# Point mutations in a minibinder designed against SepF

The target was the cell division protein SepF from Oscillospiraceae.

Target sequence: MDRQMYSAASSDNMRPRIVICAPDRLEQTEDIVDQLQSGSSVLLNLGTSRRDIARRLLDFIAGVAYHNDNQVRRVAPSAYLILPYDAEVEADGYDDRYCG

Starting binder sequence: MSEETKEDLKAIIEFFMDPENREIFLRLMKRNGLKPEDYKEALEYMIKKLEKIAEEDPEKLKILARNPASMFMEAIEYLKKKKGGGGEEEEQ

Co-folded model of the target and the binder:
Amino acid sequence: MDRQMYSAASSDNMRPRIVICAPDRLEQTEDIVDQLQSGSSVLLNLGTSRRDIARRLLDFIAGVAYHNDNQVRRVAPSAYLILPYDAEVEADGYDDRYCG
Amino acid sequence: MSEETKEDLKAIIEFFMDPENREIFLRLMKRNGLKPEDYKEALEYMIKKLEKIAEEDPEKLKILARNPASMFMEAIEYLKKKKGGGGEEEEQ
């Protein structure tokens, strides 16, 4: 065994950056925008914020995502995944491929 | 212009004038090396561009009305190039 060397070299440089955010105040918007502008993916969890704040956060971020040509995927009632335009996401879904 | 186009333009302008959205925009400007004094120029740029879009491409205006913060990002990019490139006047 084993020629199956995992490809561990430089894996930090090859892994996508994903930032998980659970904002509950509008002031947190600019930090999220900075992550998007730096090329990170963002999982935006709005479930802990007031509904009016969540709406405003989402509206603002959606406009930034439109500017960047990001993909925006709703992954739960109050959670959104914002990705680079060329990211591929395989649904697990087998559901099991039902999600896949 | 059509009533739908006027409503779209109005919605985008109201987004810009909302005090909380303005505060976010000012903070984004600061993070990008722009000063509060640049806000007036940013607003003028956005309105001028929106008026042109409203005349020439109402379908794009409809998309912008659903995504108005995209104009903030365009204005920041424009001003960063203009101010960082040598302090020339606005594009004219």

All structures and binding changes were computed, and none was confirmed by measurement.

## Step 1. S70A

Applied to the starting design, the first baseline, S70A was predicted to be binding-neutral. Ser70, in binder helix 5, lay against target Gly63 and His67, and alanine kept both contacts, suggesting that the hydroxyl contributed little. The mutation was not kept.

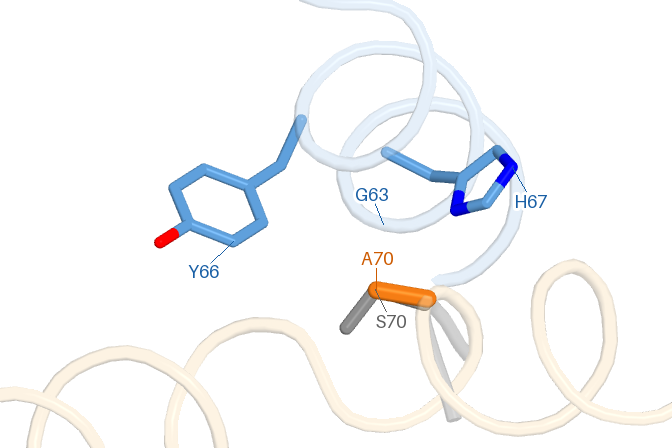
S70A beside target Gly63, Tyr66 and His67, with the old side chain in gray, the new one in orange and target residues in blue. Here and below, any dashes link polar atoms that lie close in one sampled model; the description keeps to bonds found in a majority of the models.

## Step 2. I24T

Given I24T, the variant was expected to roughly equal the baseline in binding, and it was set aside. Ile24, in binder helix 2, rested on target Thr29 and Phe60. Threonine, also β-branched but smaller and more polar, reached the same residues.

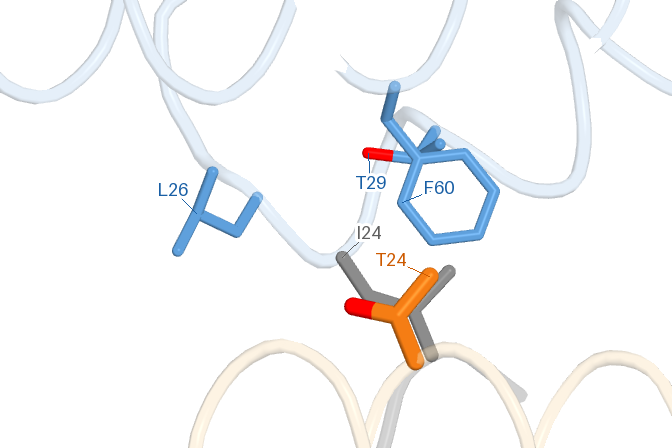
I24T with target Leu26, Thr29 and Phe60.

## Step 3. E74K

Within the binder, E74K did not appreciably alter predicted affinity. Glu74 in helix 5 contacted target His67, whereas lysine only grazed it. Neither that contact nor the negative charge appeared important, and the baseline stood.

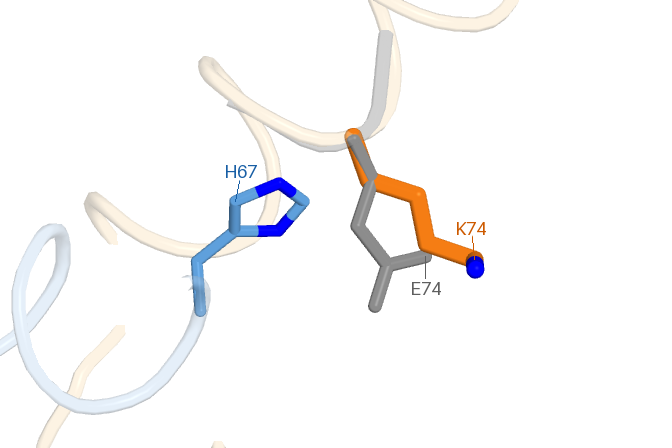
E74K near target His67, with the old binder superposed on the new pose.

## Step 4. L28K

L28K was flagged for a large predicted affinity loss and was discarded. Leu28, in binder helix 2, sat against target Glu30, Val33 and Phe60, while the variant could not be placed reliably on the target. A plausible cause was the cost of burying a charge against the nonpolar valine and phenylalanine.

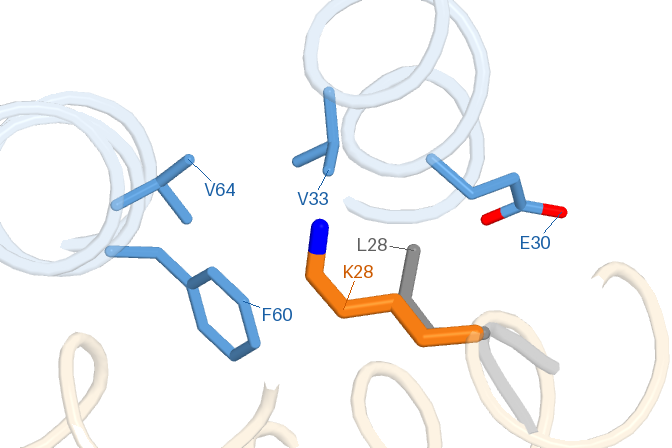
L28K superposed on the earlier design's pose, with target Glu30, Val33, Phe60 and Val64.

## Step 5. E77D

Carrying E77D, the binder was predicted to attach about as firmly as before. Glu77 in helix 5 formed a hydrogen bond with target His67, and aspartate preserved it despite being a methylene shorter. The baseline was unchanged.

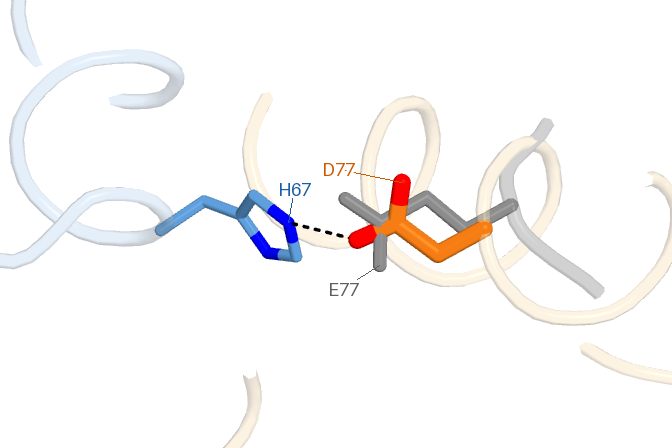
E77D with target His67.

## Step 6. S70F

Incorporating S70F left computed affinity about the same. The phenylalanine kept serine's contact with target His67 and exchanged target Gly63 for Tyr66. Elsewhere, binder Glu74 gained a hydrogen bond to target His67, and binder Met73 lost contact with target Gln37. The site apparently had room for a ring but drew no net benefit from it, so serine remained.

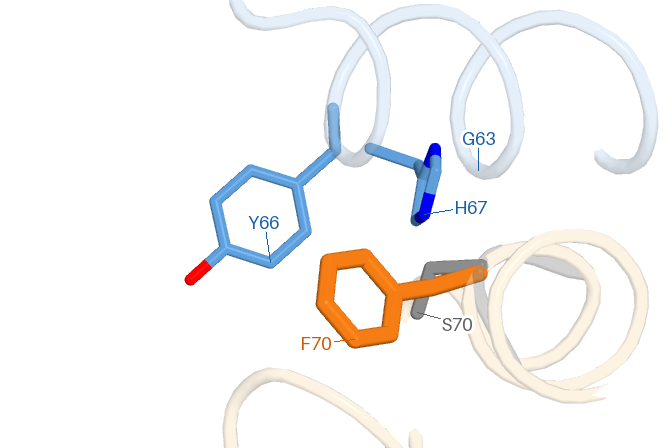
S70F with target Gly63, Tyr66 and His67.

## Step 7. A69V

Applied to the baseline, A69V strongly disfavored predicted binding and was rejected. Ala69, in binder helix 5, fitted against target Phe60 and Gly63, and the valine variant gave no dependable model of the complex. A glycine lets a neighboring helix approach closely, which probably left no space for a branched side chain.

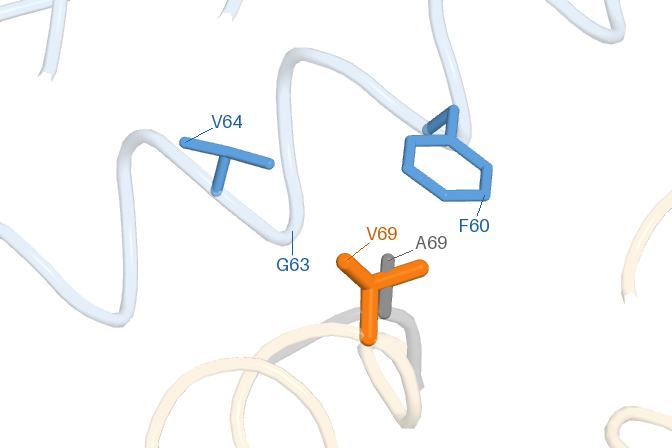
A69V with target Phe60, Gly63 and Val64.

## Step 8. F15Y

Given F15Y, the variant was expected to surpass the baseline in binding the target. Phe15, in binder helix 1, leaned on target Phe60, whereas tyrosine made only marginal contact with target Asp59 and Phe60. A hydroxyl may suit this partly polar spot, but the contacts did not explain the gain. F15Y was carried forward as the new baseline.

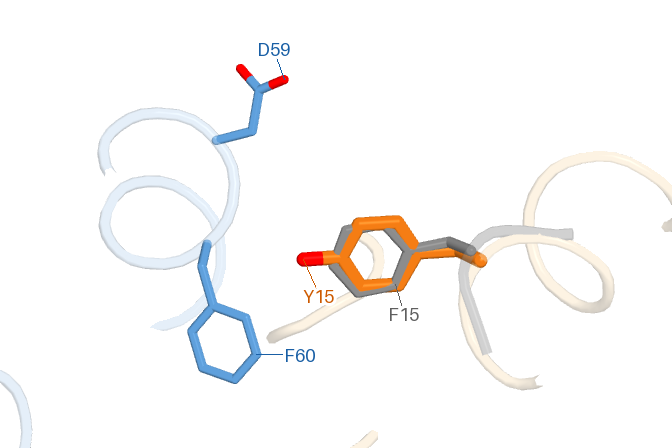
F15Y with target Asp59 and Phe60.

## Step 9. E20Q

Within binder helix 2, E20Q made little difference to modelled affinity. Both side chains lay along target Leu26 and Arg56, but the salt bridge to Arg56 became a hydrogen bond. A neutral polar partner thus seemed sufficient there. The baseline kept glutamate.

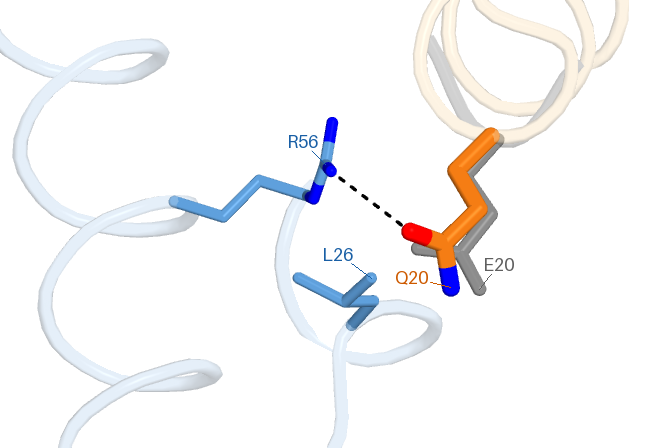
E20Q with target Leu26 and Arg56.

## Step 10. S70G

S70G was flagged for a large loss of computed affinity and was dropped. Serine's contact with target His67 gave way to a hydrogen bond between the backbones of binder Gly70 and target Gly63, and binder Asn67 shifted from target Tyr66 to Ala62. Since alanine and phenylalanine had been tolerated, the likely problem was the absence of a side chain, which can destabilize a helix and change how it seats.

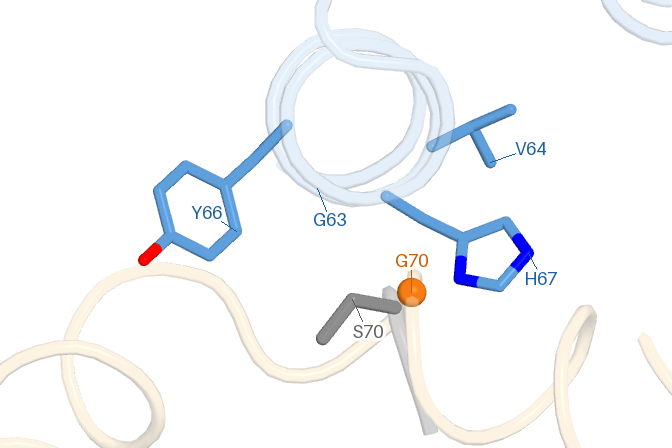
S70G with target Gly63, Val64, Tyr66 and His67.

## Step 11. S70A

Carrying S70A, now alongside Tyr15, the binder was expected to attach about as firmly as the baseline. Alanine maintained serine's contact with target His67, supporting the inference that a methyl group supplied what glycine lacked. The mutation was not adopted.

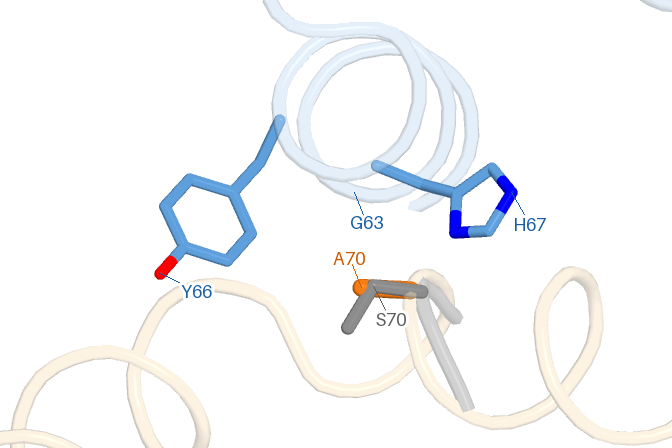
S70A with target Gly63, Tyr66 and His67.

## Step 12. I63V

Incorporating I63V did not noticeably alter predicted affinity. Ile63, in binder helix 4, touched target Tyr66, as did the shorter valine, so the extra carbon appeared dispensable. The baseline stayed as it was.

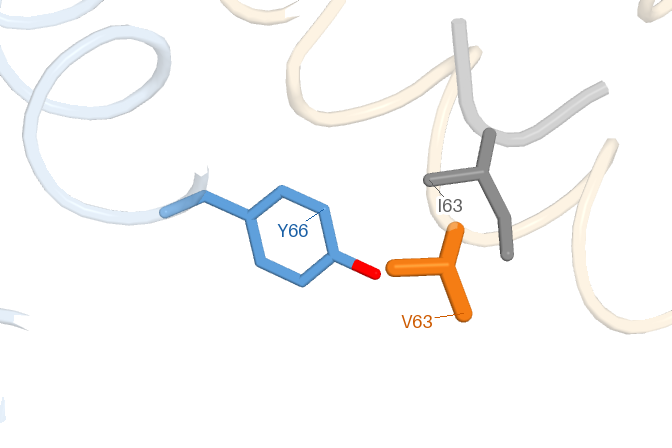
I63V with target Tyr66.

## Step 13. I24Y

Applied to the baseline, I24Y was computed to disfavor binding heavily and was not kept. Tyrosine retained isoleucine's contacts with target Thr29 and Phe60 and also reached target Leu26. However, binder Leu28 lost its hold on target Glu30 and Phe60, suggesting that the bulky ring disrupted its neighbor's packing.

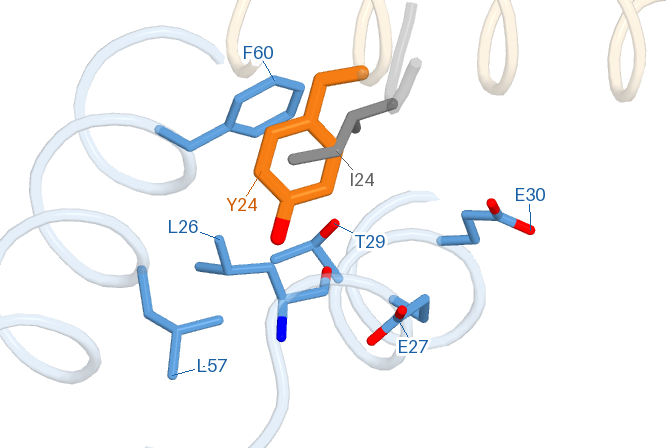
I24Y with target Leu26, Glu27, Thr29, Glu30, Leu57 and Phe60.

## Step 14. N67Y

Given N67Y, the variant was expected to bind better than the baseline. Asn67, in the binder loop before helix 5, contacted only target Tyr66. Tyrosine extended across target Ala62, Gly63 and Tyr66, and binder Ser70 regained contact with target Gly63. The broad ring probably covered helix surface left open by the small alanine and glycine. N67Y joined F15Y in the baseline.

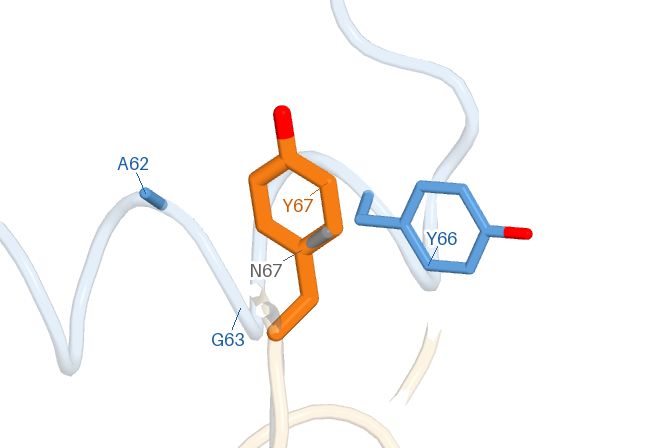
N67Y with target Ala62, Gly63 and Tyr66.

## Step 15. M73N

Within binder helix 5, M73N sharply decreased predicted affinity and was rejected. Met73 spanned target Val33, Gln37, Val64 and His67, and no trustworthy binding mode emerged for the variant. Asparagine was presumably too short and too polar to replace methionine against the valines.

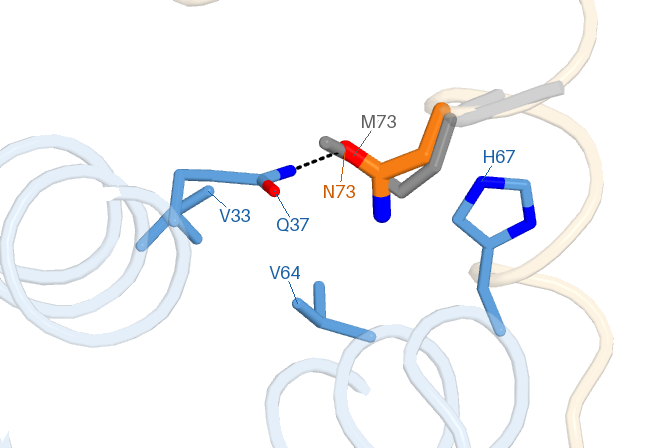
M73N with target Val33, Gln37, Val64 and His67.

## Step 16. A69R

A69R was flagged for a severe drop in predicted affinity and was discarded. Binder Ala69 abutted target Phe60 in the baseline, but with arginine the arrangement of the complex was uncertain. Because nonpolar valine had also fared badly, size was the simplest shared explanation.

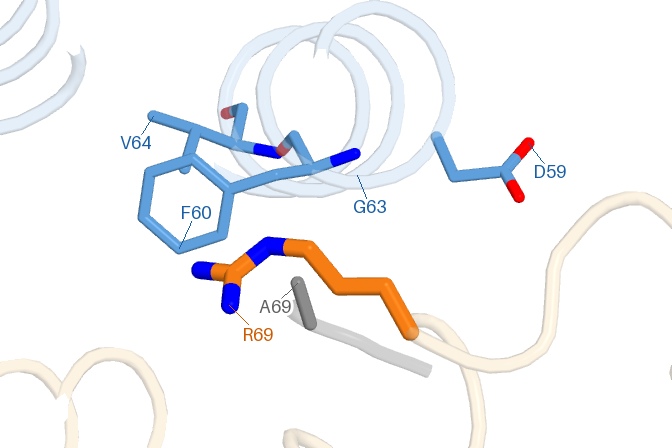
A69R with target Asp59, Phe60, Gly63 and Val64.

## Step 17. I24F

Carrying I24F, the binder was predicted to attach less firmly, so isoleucine remained. Phenylalanine still met target Thr29 and Phe60. Although binder Asn21 gained contact with target Phe60, binder Leu28 and Phe72 both lost it, and binder Tyr67 left target Gly63. An aromatic ring again seemed to disturb the surrounding packing, though the penalty was smaller than tyrosine's.

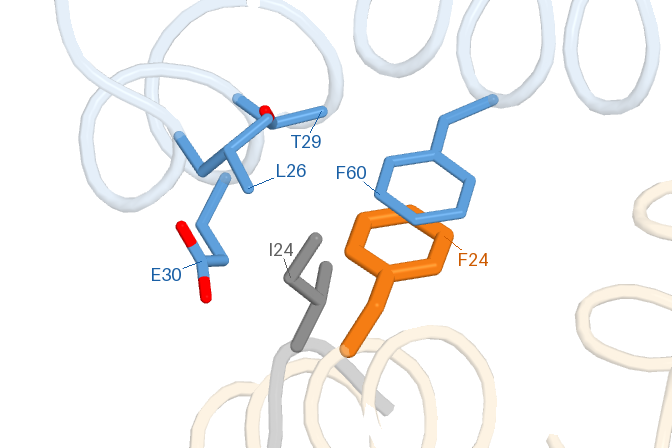
I24F with target Leu26, Thr29, Glu30 and Phe60.

## Step 18. I24Q

Incorporating I24Q left modelled affinity essentially unchanged, and the baseline stood. Glutamine kept the contact with target Phe60, reached target Leu26 and hydrogen-bonded to target Thr29, while binder Glu20 lost its salt bridge to target Arg56. Binder Leu28 parted from target Glu30 but stayed on Phe60, which may explain why this flexible side chain was tolerated and the rings were not.

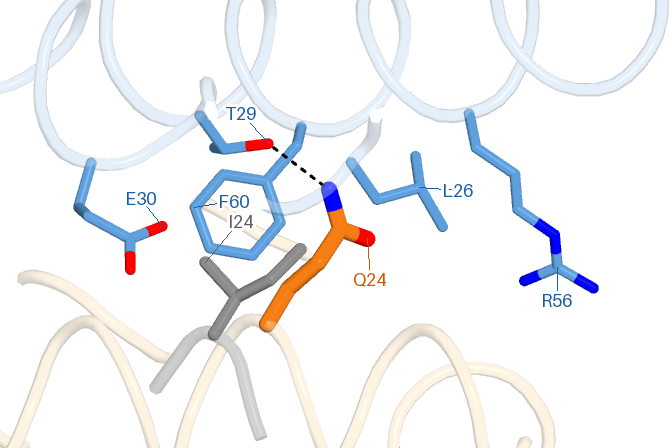
I24Q with target Leu26, Thr29, Glu30, Arg56 and Phe60.

## Step 19. F72M

Applied to the baseline, F72M was binding-neutral in the prediction and was not adopted. Phe72, in binder helix 5, lay against target Phe60, and methionine did likewise. Nonpolar contact appeared to suffice without an aromatic ring.

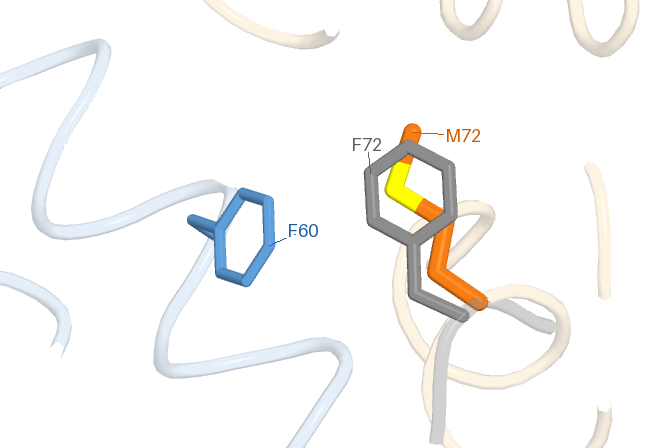
F72M with target Phe60.

## Final design and target preferences

The best design was that of step 14, carrying F15Y and N67Y. It was predicted to bind far better than the starting design, and its interface was modelled with confidence.

Final binder sequence: MSEETKEDLKAIIEYFMDPENREIFLRLMKRNGLKPEDYKEALEYMIKKLEKIAEEDPEKLKILARYPASMFMEAIEYLKKKKGGGGEEEEQ

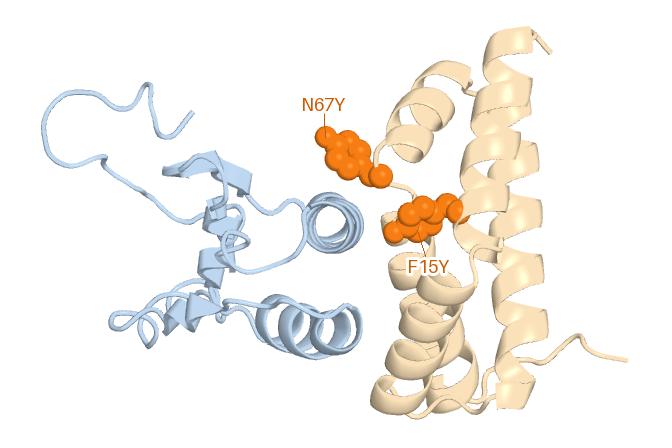
The final complex, with the target in pale blue, the binder in pale orange and the F15Y and N67Y side chains as orange spheres.

The predictions favored a close nonpolar fit around target Val33, Phe60, Gly63 and Val64, carried by binder Leu28, Ala69 and Met73. Binder positions 28 and 73 appeared to need sizeable hydrophobic side chains, although only one alternative was tried at each, and position 69 a very small one. Tyrosine was preferred at binder position 67, where it covered target Ala62, Gly63 and Tyr66, and at position 15, for reasons the contacts left unclear.

Binder position 24 accepted isoleucine, threonine or glutamine, and position 70 serine, alanine or phenylalanine. Positions 20, 63, 72, 74 and 77 each tolerated the mutation tried. Salt bridges linked binder Asp18 and Glu20 to target Arg56, and binder Arg27 and Arg31 to the target's acidic Glu30, Asp31 and Asp34. Of these binder residues only Glu20 was mutated, and its charge seemed dispensable.

The predictions disfavored a binder with a charge at position 28, a short polar residue at 73, anything larger than alanine at 69, glycine at 70 or an aromatic ring at 24.